# Side-chain substitutions in a minibinder against LYR motif-containing protein 2

The site on LYR motif-containing protein 2 from Spiralia poses a problem of mixed chemistry. Its helices present aromatic and aliphatic side chains among acidic and basic ones, so a binder has to cover nonpolar surface while accommodating charges that are costly to remove from water.

Target sequence: MMKADKIVLNLKQFMLRREVLKAYKDILKACYSIQDDSYRNEMINWTRHDFKMNKNLTDEAGIKISLTRAKMSLKELQTSINMAK

Starting minibinder, 93 residues: NNEKEKKIKRRAIFELLLIRLKVRSIAEKATLVKNAPDKKEYLKKYEKIVQKFRKIVERIKKNSNDPKVQIGVALAEKVIKEALKILEEVLKQ

Computed backbone of the complex, before any changes:
């Protein structure tokens, strides 16, 4: 555990990762408004894969980029749900 | 009849959304490999995938008269253009 500070996120990184987690949870929640089973499942699978690839980022710049993209993804998903009506 | 048209419209809109999300993810991955010793090989693969998506978007553009589908086409075209620019910029480093 002597090298825990290399692995441990600082407070800013921790708060940003919490925001990333919330964004991905919101994306998954919104996916259930997709009526087409095939596209709903593909969207869920892609979202889970994308989160898995990004959840262990430890650098602040990488976490910020991931957060920005996740928020954009949520906004575009919500817009697409509206357009699909 | 109306349900068929709504289903076709929904499928196109969500396919275009998935393309945008995947292309943005590829562009992000491109920035992550900028210092990799084999970055040229990664960037070549990424461009091939993006070009595949571009062809799909072109097919959707030609096959739909729905104005909301065409909004999705324009958005996907913009994202693809930006991703190709990012790939080119990373290669130049």
């Amino acid at each position: 555990m002597m090298k825990a500070d290399k692995i441990v996120l600082n407070l800013k990184q921790f708060m940003l990762r919490r925001e990333v987690l919330k964004a991905y949870k919101d994306i998954l929640k919104a996916c259930y408004s997709i009526q087409d089973d095939s596209y709903r499942n593909e969207m869920i699978n892609w979202t889970r894969h994308d989160f898995k690839m990004n959840k262990n980022l430890t650098d602040e710049a990488g976490i910020k980029i991931s957060l920005t993209r996740a928020k954009m993804s949520l906004k575009e998903l919500q817009t697409s749900i509206n357009m699909a009506k | 009849n109306n349900e068929k048209e709504k289903k076709i419209k929904r499928r196109a809109i969500f396919e275009l959304l998935l393309i945008r999300l995947k292309v943005r993810s590829i562009a992000e991955k491109a920035t992550l490999v900028k210092n990799a010793p084999d970055k040229k090989e990664y960037l070549k693969k990424y461009e091939k995938i993006v070009q595949k998506f571009r062809k799909i978007v072109e097919r959707i553009k030609k096959n739909s008269n729905d104005p909301k589908v065409q909004i999705g086409v324009a958005l996907a075209e913009k994202v693809i253009k930006e991703a190709l620019k990012i790939l080119e910029e990373v290669l130049k480093q």

All structures here are predicted, and every effect comes from a computed assessment of the interface rather than a measurement. The binder engages mainly through its first helix, with some help from its third. Each candidate modifies the working design, the best so far, and its substitutions are kept only if it outperforms that design. Target residues are labelled as such; all others are the binder's.

## R to S at position 24, I to L at position 71

R24, on the first helix, lies against target M72 and forms a salt bridge with target E76, while I71, on the third, touches target M83. Replacing both is predicted to be neutral. S24 has no stable partner and L71 keeps the methionine contact, which suggests that this salt bridge contributes little.

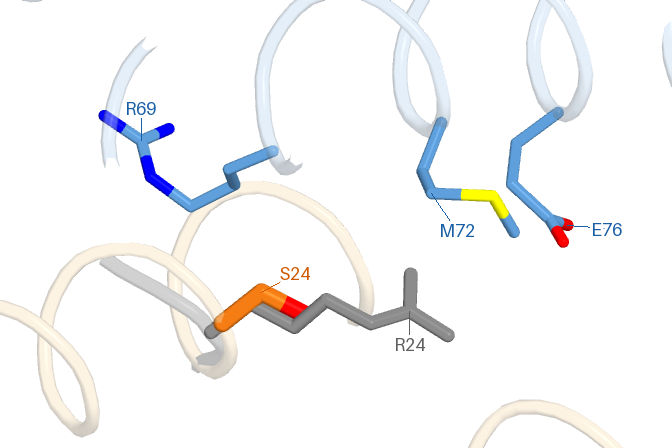
R to S at position 24, with the old side chain gray, the new one orange and target R69, M72 and E76 blue. Only one of the repeated predictions is pictured each time, with dashes for its possible hydrogen bonds; a bond that most other predictions lack is treated as absent in the text.

## K to R at position 7, L to Q at 21, R to I at 24, S to R at 25

L21 rests on target M43, W46 and S73, and R24 pairs with target E76; K7 and S25 only graze the surface. The candidate underperforms in silico. Q21 retains only target W46, now with a hydrogen bond, and R7 and I24 make no lasting contact. R25 pairs with target D50 but approaches target R69. Repulsion and lost nonpolar packing may both contribute.

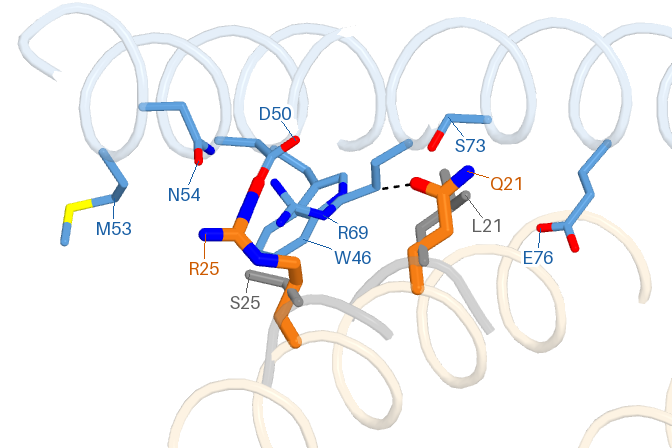
S to R at position 25 and L to Q at 21, near target W46, D50 and R69.

## R to Y at position 10, R to K at position 24

R10 touches target A84, and R24 spans target M72 and E76. The predicted effect is negative. Y10 adds packing on target I34 and D36 and a hydrogen bond to the backbone of target Q35. K24 keeps the salt bridge but loses the methionine, and E28 leaves target I65. These mixed changes do not clearly explain the decline.

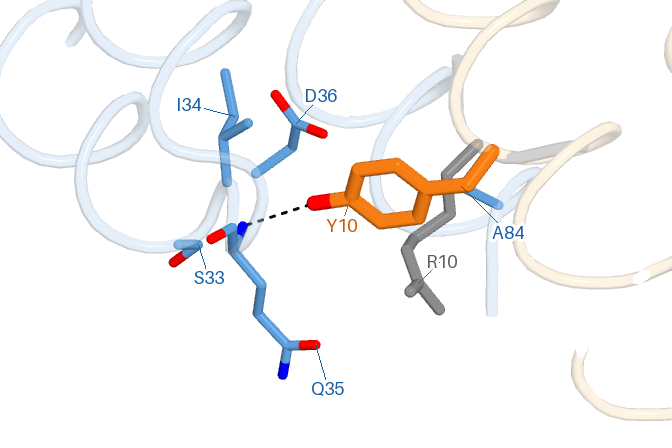
R to Y at position 10, near target I34, Q35, D36 and A84.

## F to Y at position 14, L to F at position 21

F14 sits among target I34, Y39, S80, I81 and A84, while L21 meets target M43, W46 and S73. The modelled interface improves, and this becomes the working design. Y14 keeps all those neighbours except target S80, F21 keeps the leucine's partners, and L18 moves from target Y39 to W46. A ring at position 21 may fill the space beside the tryptophan better, although neither substitution is tested alone.

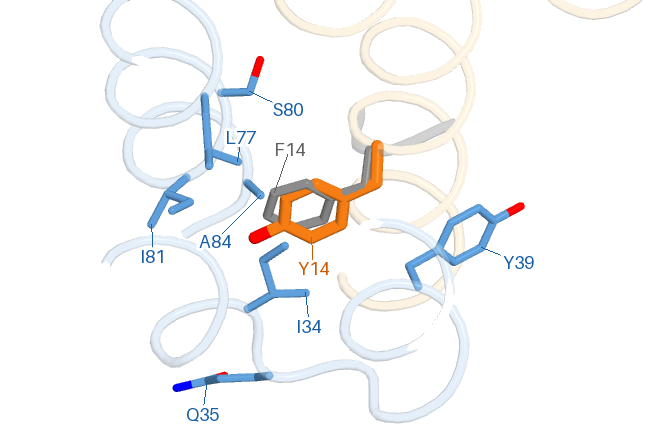
F to Y at position 14, among target I34, Y39, I81 and A84.

## I to M at position 13, Y to D at position 14

I13 covers target S80, M83 and A84, next to the largely nonpolar pocket holding Y14. The pair is predicted to impair binding severely. The binder cannot be placed reliably, so its new contacts are unknown. Burying a carboxylate in place of a ring is a plausible cause.

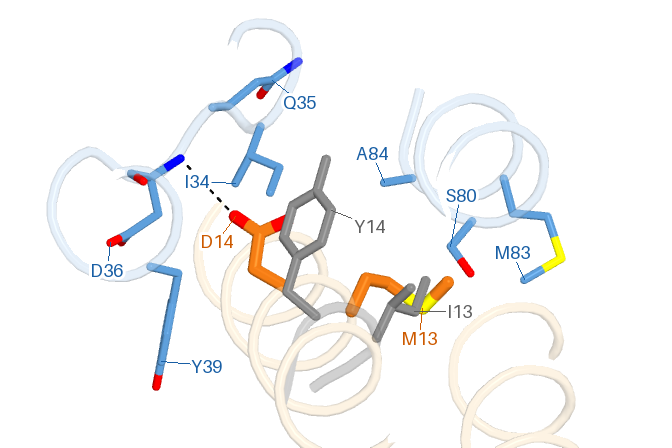
Y to D at position 14 and I to M at 13, with target I34, Y39 and M83.

## Y to M at position 14, F to L at position 21

Y14 contacts target I34, Y39, I81 and A84, and F21 contacts target M43, W46 and S73. Without these rings, the candidate underperforms in silico. M14 gains target S80 but loses target I81 and A84, while L21 keeps the same partners. Flexible or smaller side chains probably fill these spaces less well.

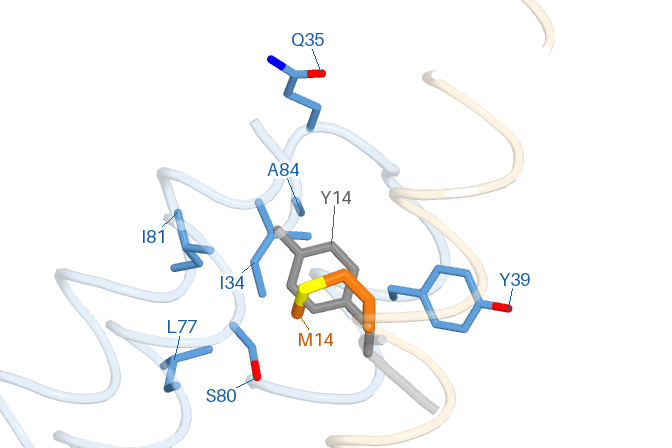
Y to M at position 14, among target I34, Y39, S80 and I81.

## R to S at position 11, E to R at 15, L to F at 17, R to F at 24

R11 and R24 form salt bridges with target D36 and E76 respectively, E15 touches target Y39, and L17 lies among target M43, E76, L77 and S80. The modelled interface deteriorates sharply. Both bridges disappear, S11 hydrogen-bonds to target Y39, and R15 scarcely reaches it. F17 adds bulk without new partners, and F24 stays against target R69 and M72. Crowding and altered charge may act together.

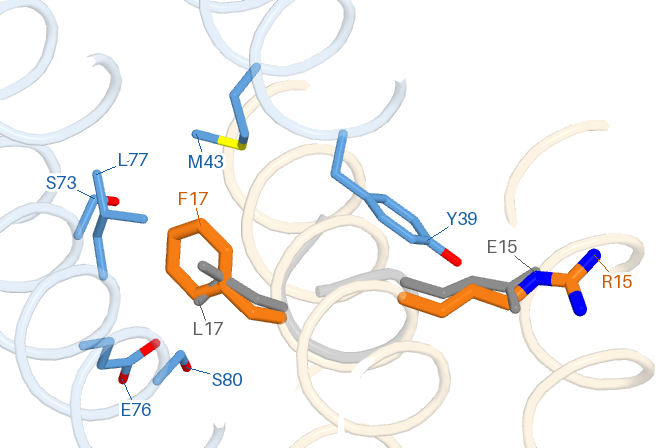
L to F at position 17 and E to R at 15, near target Y39, M43 and L77.

## Y to S at position 14, K to A at position 22

Y14 occupies the pocket by target I34 and Y39, while K22 pairs with target E42 and leans on target W46. The predicted effect is strongly negative. The binder shifts, leaving S14 brushing target S33 and L77, and A22 against target M43. The ring may be needed to hold the helix in register, though the lost salt bridge could also matter.

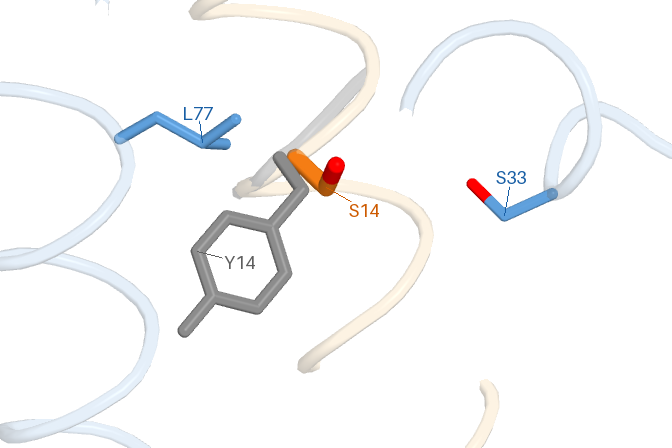
Y to S at position 14, with the old binder overlaid on the new pose near target S33 and L77.

## Y to V at position 14, S to D at 25, E to Y at 28, K to R at 68

Y14 fills its pocket, S25 touches target W46, E28 pairs with target R69, and K68 rests on target M83. This combination is predicted to be highly deleterious. V14 reaches only target I34 and Y39, D25 approaches the like charge of target D50, and Y28 disengages. New hydrogen bonds, from D25 to target W46 and R68 to the backbone of target N82, apparently cannot compensate.

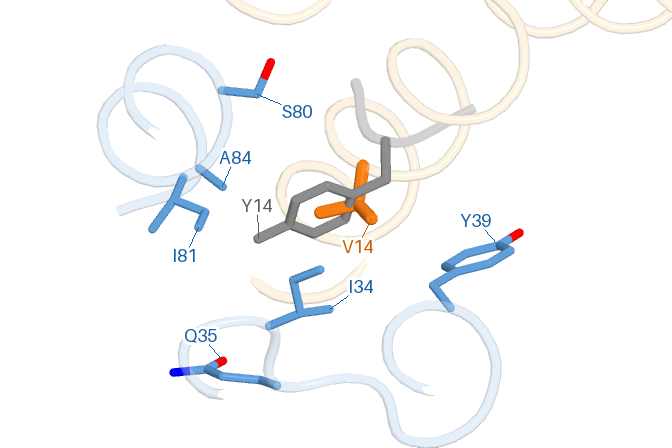
Y to V at position 14, with target I34, Y39, I81 and A84.

## I to L at position 13, E to R at position 15

I13 lies across target S80, M83 and A84, and E15 against target Y39. The substitutions are predicted to impair binding. L13 and L17 both lack contact with target S80, while R15 still meets the tyrosine. Altered branching may loosen the fit, or another positive charge may suit this already basic helix poorly.

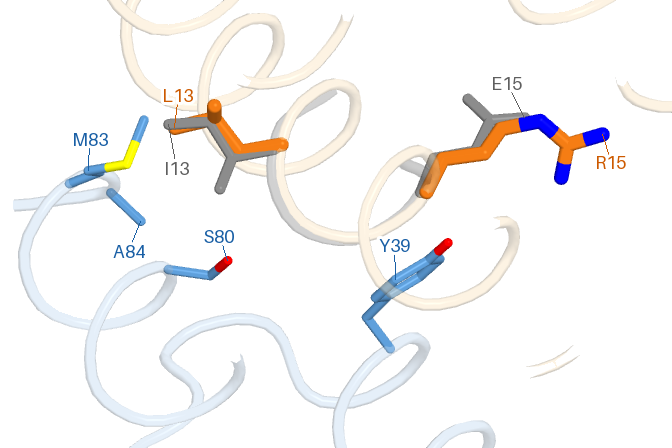
I to L at position 13 and E to R at 15, near target Y39, S80 and M83.

## K to G at position 9, F to W at position 21

K9 hydrogen-bonds to the backbone of target K85, and F21 sits against target M43, W46 and S73. The modelled interface holds level, so the working design stands. G9 loses the bond, whereas W21 adds target L77 and a hydrogen bond to target E76. Position 21 seems to accommodate a larger ring, though a gain and a loss may be cancelling.

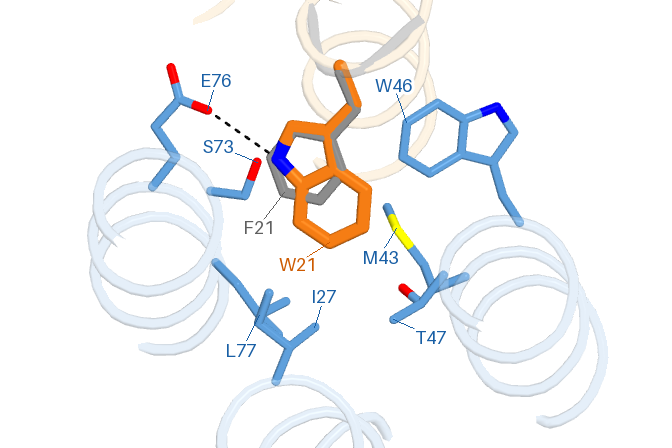
F to W at position 21, among target M43, W46, E76 and L77.

## K to R at position 9, R to N at position 10

K9 and R10 meet the end of the target chain, at target K85 and A84 respectively. The predicted effect is positive, and both substitutions are carried forward. N10 hydrogen-bonds to the backbone of target A84, and K68 to that of target M83, while R9 only skims this segment. Satisfying exposed backbone groups may outweigh the packing that I13, Y14 and L17 give up.

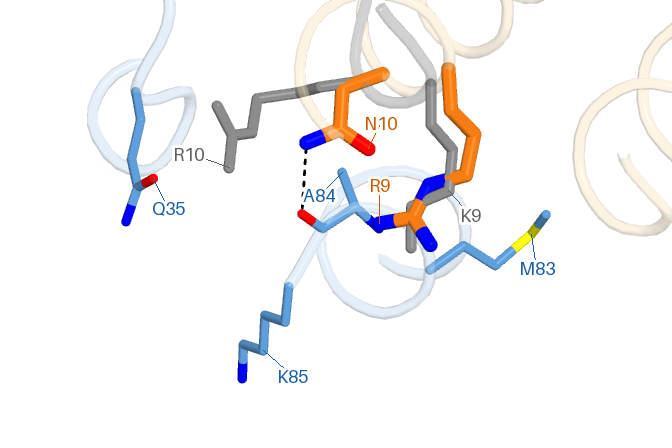
K to R at position 9 and R to N at 10, beside target M83, A84 and K85.

## R to Y at position 11, I to V at 13, R to Q at 20, K to F at 22

R11 and R20 pair with target D36 and E76 respectively, I13 covers target S80 and M83, and K22 touches target W46. The candidate underperforms by a wide margin in silico. The binder docks differently, with F22 among target I27, C31, M43 and W46, and Y11 on target Q35; V13 and Q20 contribute little or no contact. New aromatic surface may favor a competing placement.

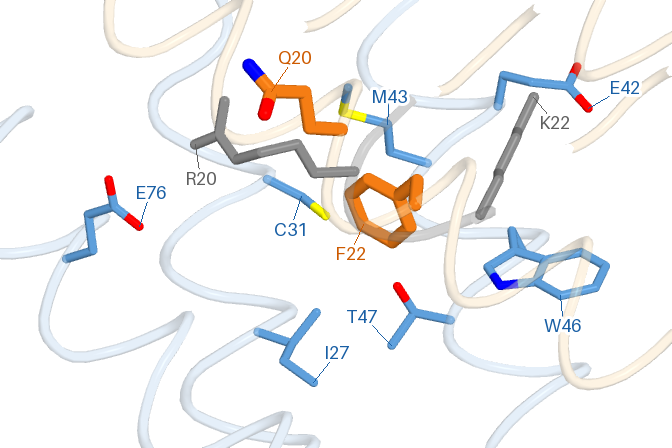
K to F at position 22 and R to Q at 20, with target I27, C31, W46 and E76.

## R to S at position 24, E to Q at position 28

R24 and E28 form salt bridges with target E76 and R69 respectively. The predicted effect is neutral, and neither substitution is kept. S24 hydrogen-bonds to target R69, while Q28 lies against target M53 and R69 and bonds to target N54. Uncharged polar groups appear able to stand in for ion pairs here.

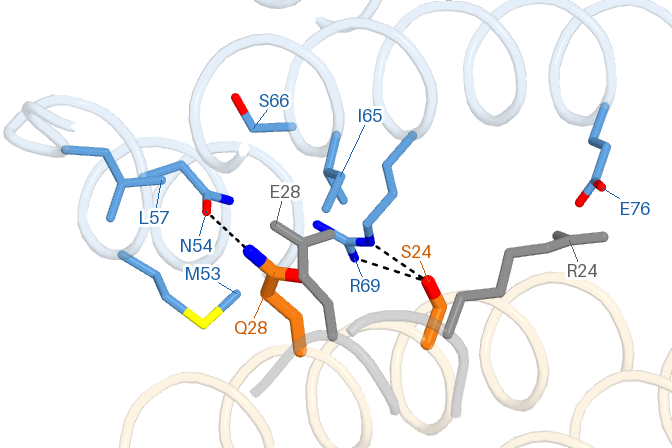
E to Q at position 28 and R to S at 24, near target M53, N54 and R69.

## R to E at position 9, F to M at 21, K to F at 22, E to D at 28

R9 skims the target's terminus, F21 and K22 both touch target W46, and E28 meets target I65 and R69. The modelled interface deteriorates markedly. M21 and F22 keep their predecessors' partners, E9 has none, and D28 retains only the salt bridge. R24 now lies close to the like charge of target R69. These modest changes do not fully explain so large a loss.

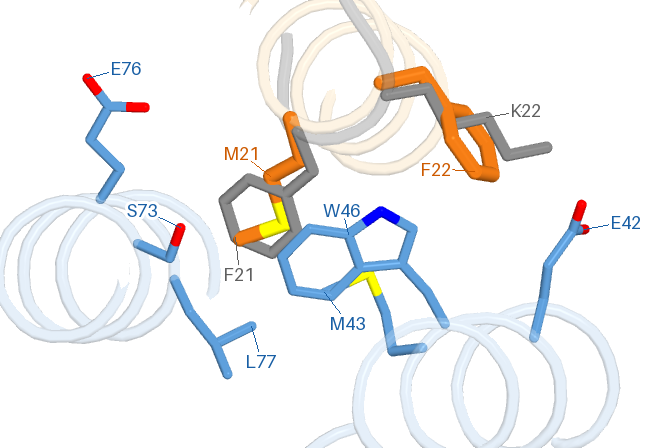
F to M at position 21 and K to F at 22, near target M43, W46 and S73.

## R to N at position 9, R to E at 24, E to Y at 28, K to F at 68

R9 lies near the target's terminus, R24 and E28 hold their salt bridges, and K68 bonds to the backbone of target M83. The set is predicted to be strongly deleterious. E24 faces the negative charge of target E76, N9 is unengaged, and Y28 and F68 preserve packing without the polar bonds. Since serine is tolerated at position 24, repulsion seems likelier to matter there than the missing arginine.

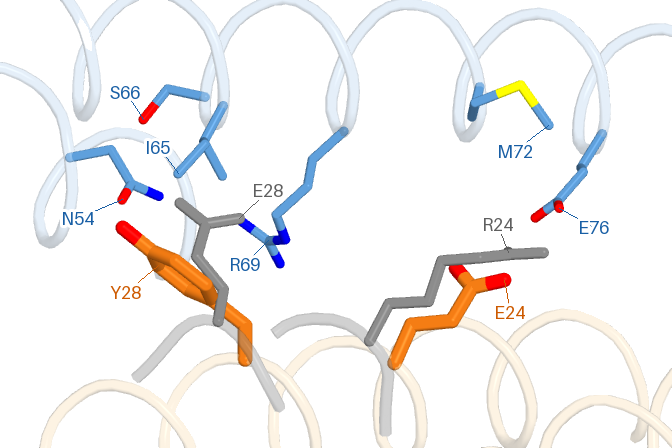
E to Y at position 28 and R to E at 24, near target I65, R69 and E76.

## I to Q at position 13, Y to I at position 14

I13 touches target S80 and M83, and Y14 now contacts target I34, Y39, S80 and A84. The predicted effect is large and negative, and no dependable binding geometry emerges. Isoleucine may be too short to replace the ring, and glutamine may be too polar for the adjacent patch.

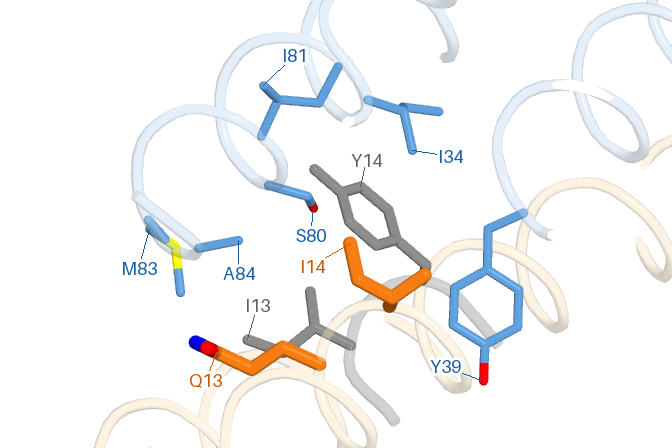
Y to I at position 14 and I to Q at 13, with target I34, Y39 and M83.

## R to K at position 11, R to I at 20, S to A at 25, E to Q at 28

R11, R20 and E28 form salt bridges with target D36, E76 and R69 respectively, and S25 touches target W46. The candidate outperforms the working design in silico and replaces it. All three bridges are gone: K11 keeps target Y39, I20 grazes target E76, and Q28 hydrogen-bonds to target S66, R69 and the backbone of target G62. A25 stays on the tryptophan, while L32 gains target L57 and L75 gains target E76. The amide's bonds and alanine's preference for helices may both help, but their shares cannot be separated.

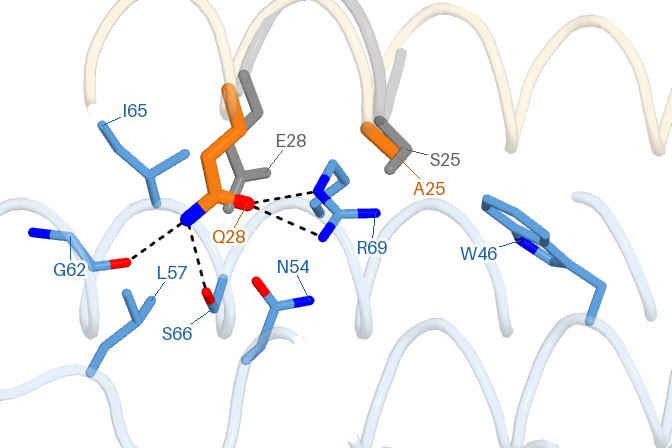
E to Q at position 28 and S to A at 25, near target W46, G62, S66 and R69.

## What this target wants from a binder

That last candidate is the best overall and far outperforms the starting design in silico. It carries the new residues R9, N10, K11, Y14, I20, F21, A25 and Q28.

Final sequence: NNEKEKKIRNKAIYELLLIIFKVRAIAQKATLVKNAPDKKEYLKKYEKIVQKFRKIVERIKKNSNDPKVQIGVALAEKVIKEALKILEEVLKQ

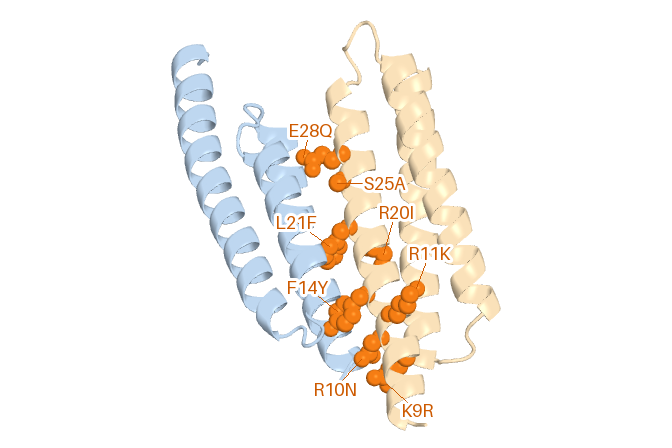
The final complex, with the target pale blue, the binder pale orange and the substituted side chains as orange spheres.

The predictions favor a helix with a nonpolar core of I13, Y14, L17, L18 and F21. Position 14 is best served by an aromatic ring against target I34 and Y39, and position 21 by phenylalanine, or perhaps tryptophan, against target M43 and W46. A small residue appears to suit position 25.

At either end, the predictions favor hydrogen bonding: R9, N10 and K68 to the target's terminal backbone, and Q28 around target S66 and R69. Several salt bridges appear dispensable.

The changes to avoid, by these predictions, are a nonaromatic residue at position 14, replacement of I13 or K22, an acid at 24, either charge at 25, and tyrosine at 28. Because every candidate combines substitutions, each preference remains an inference.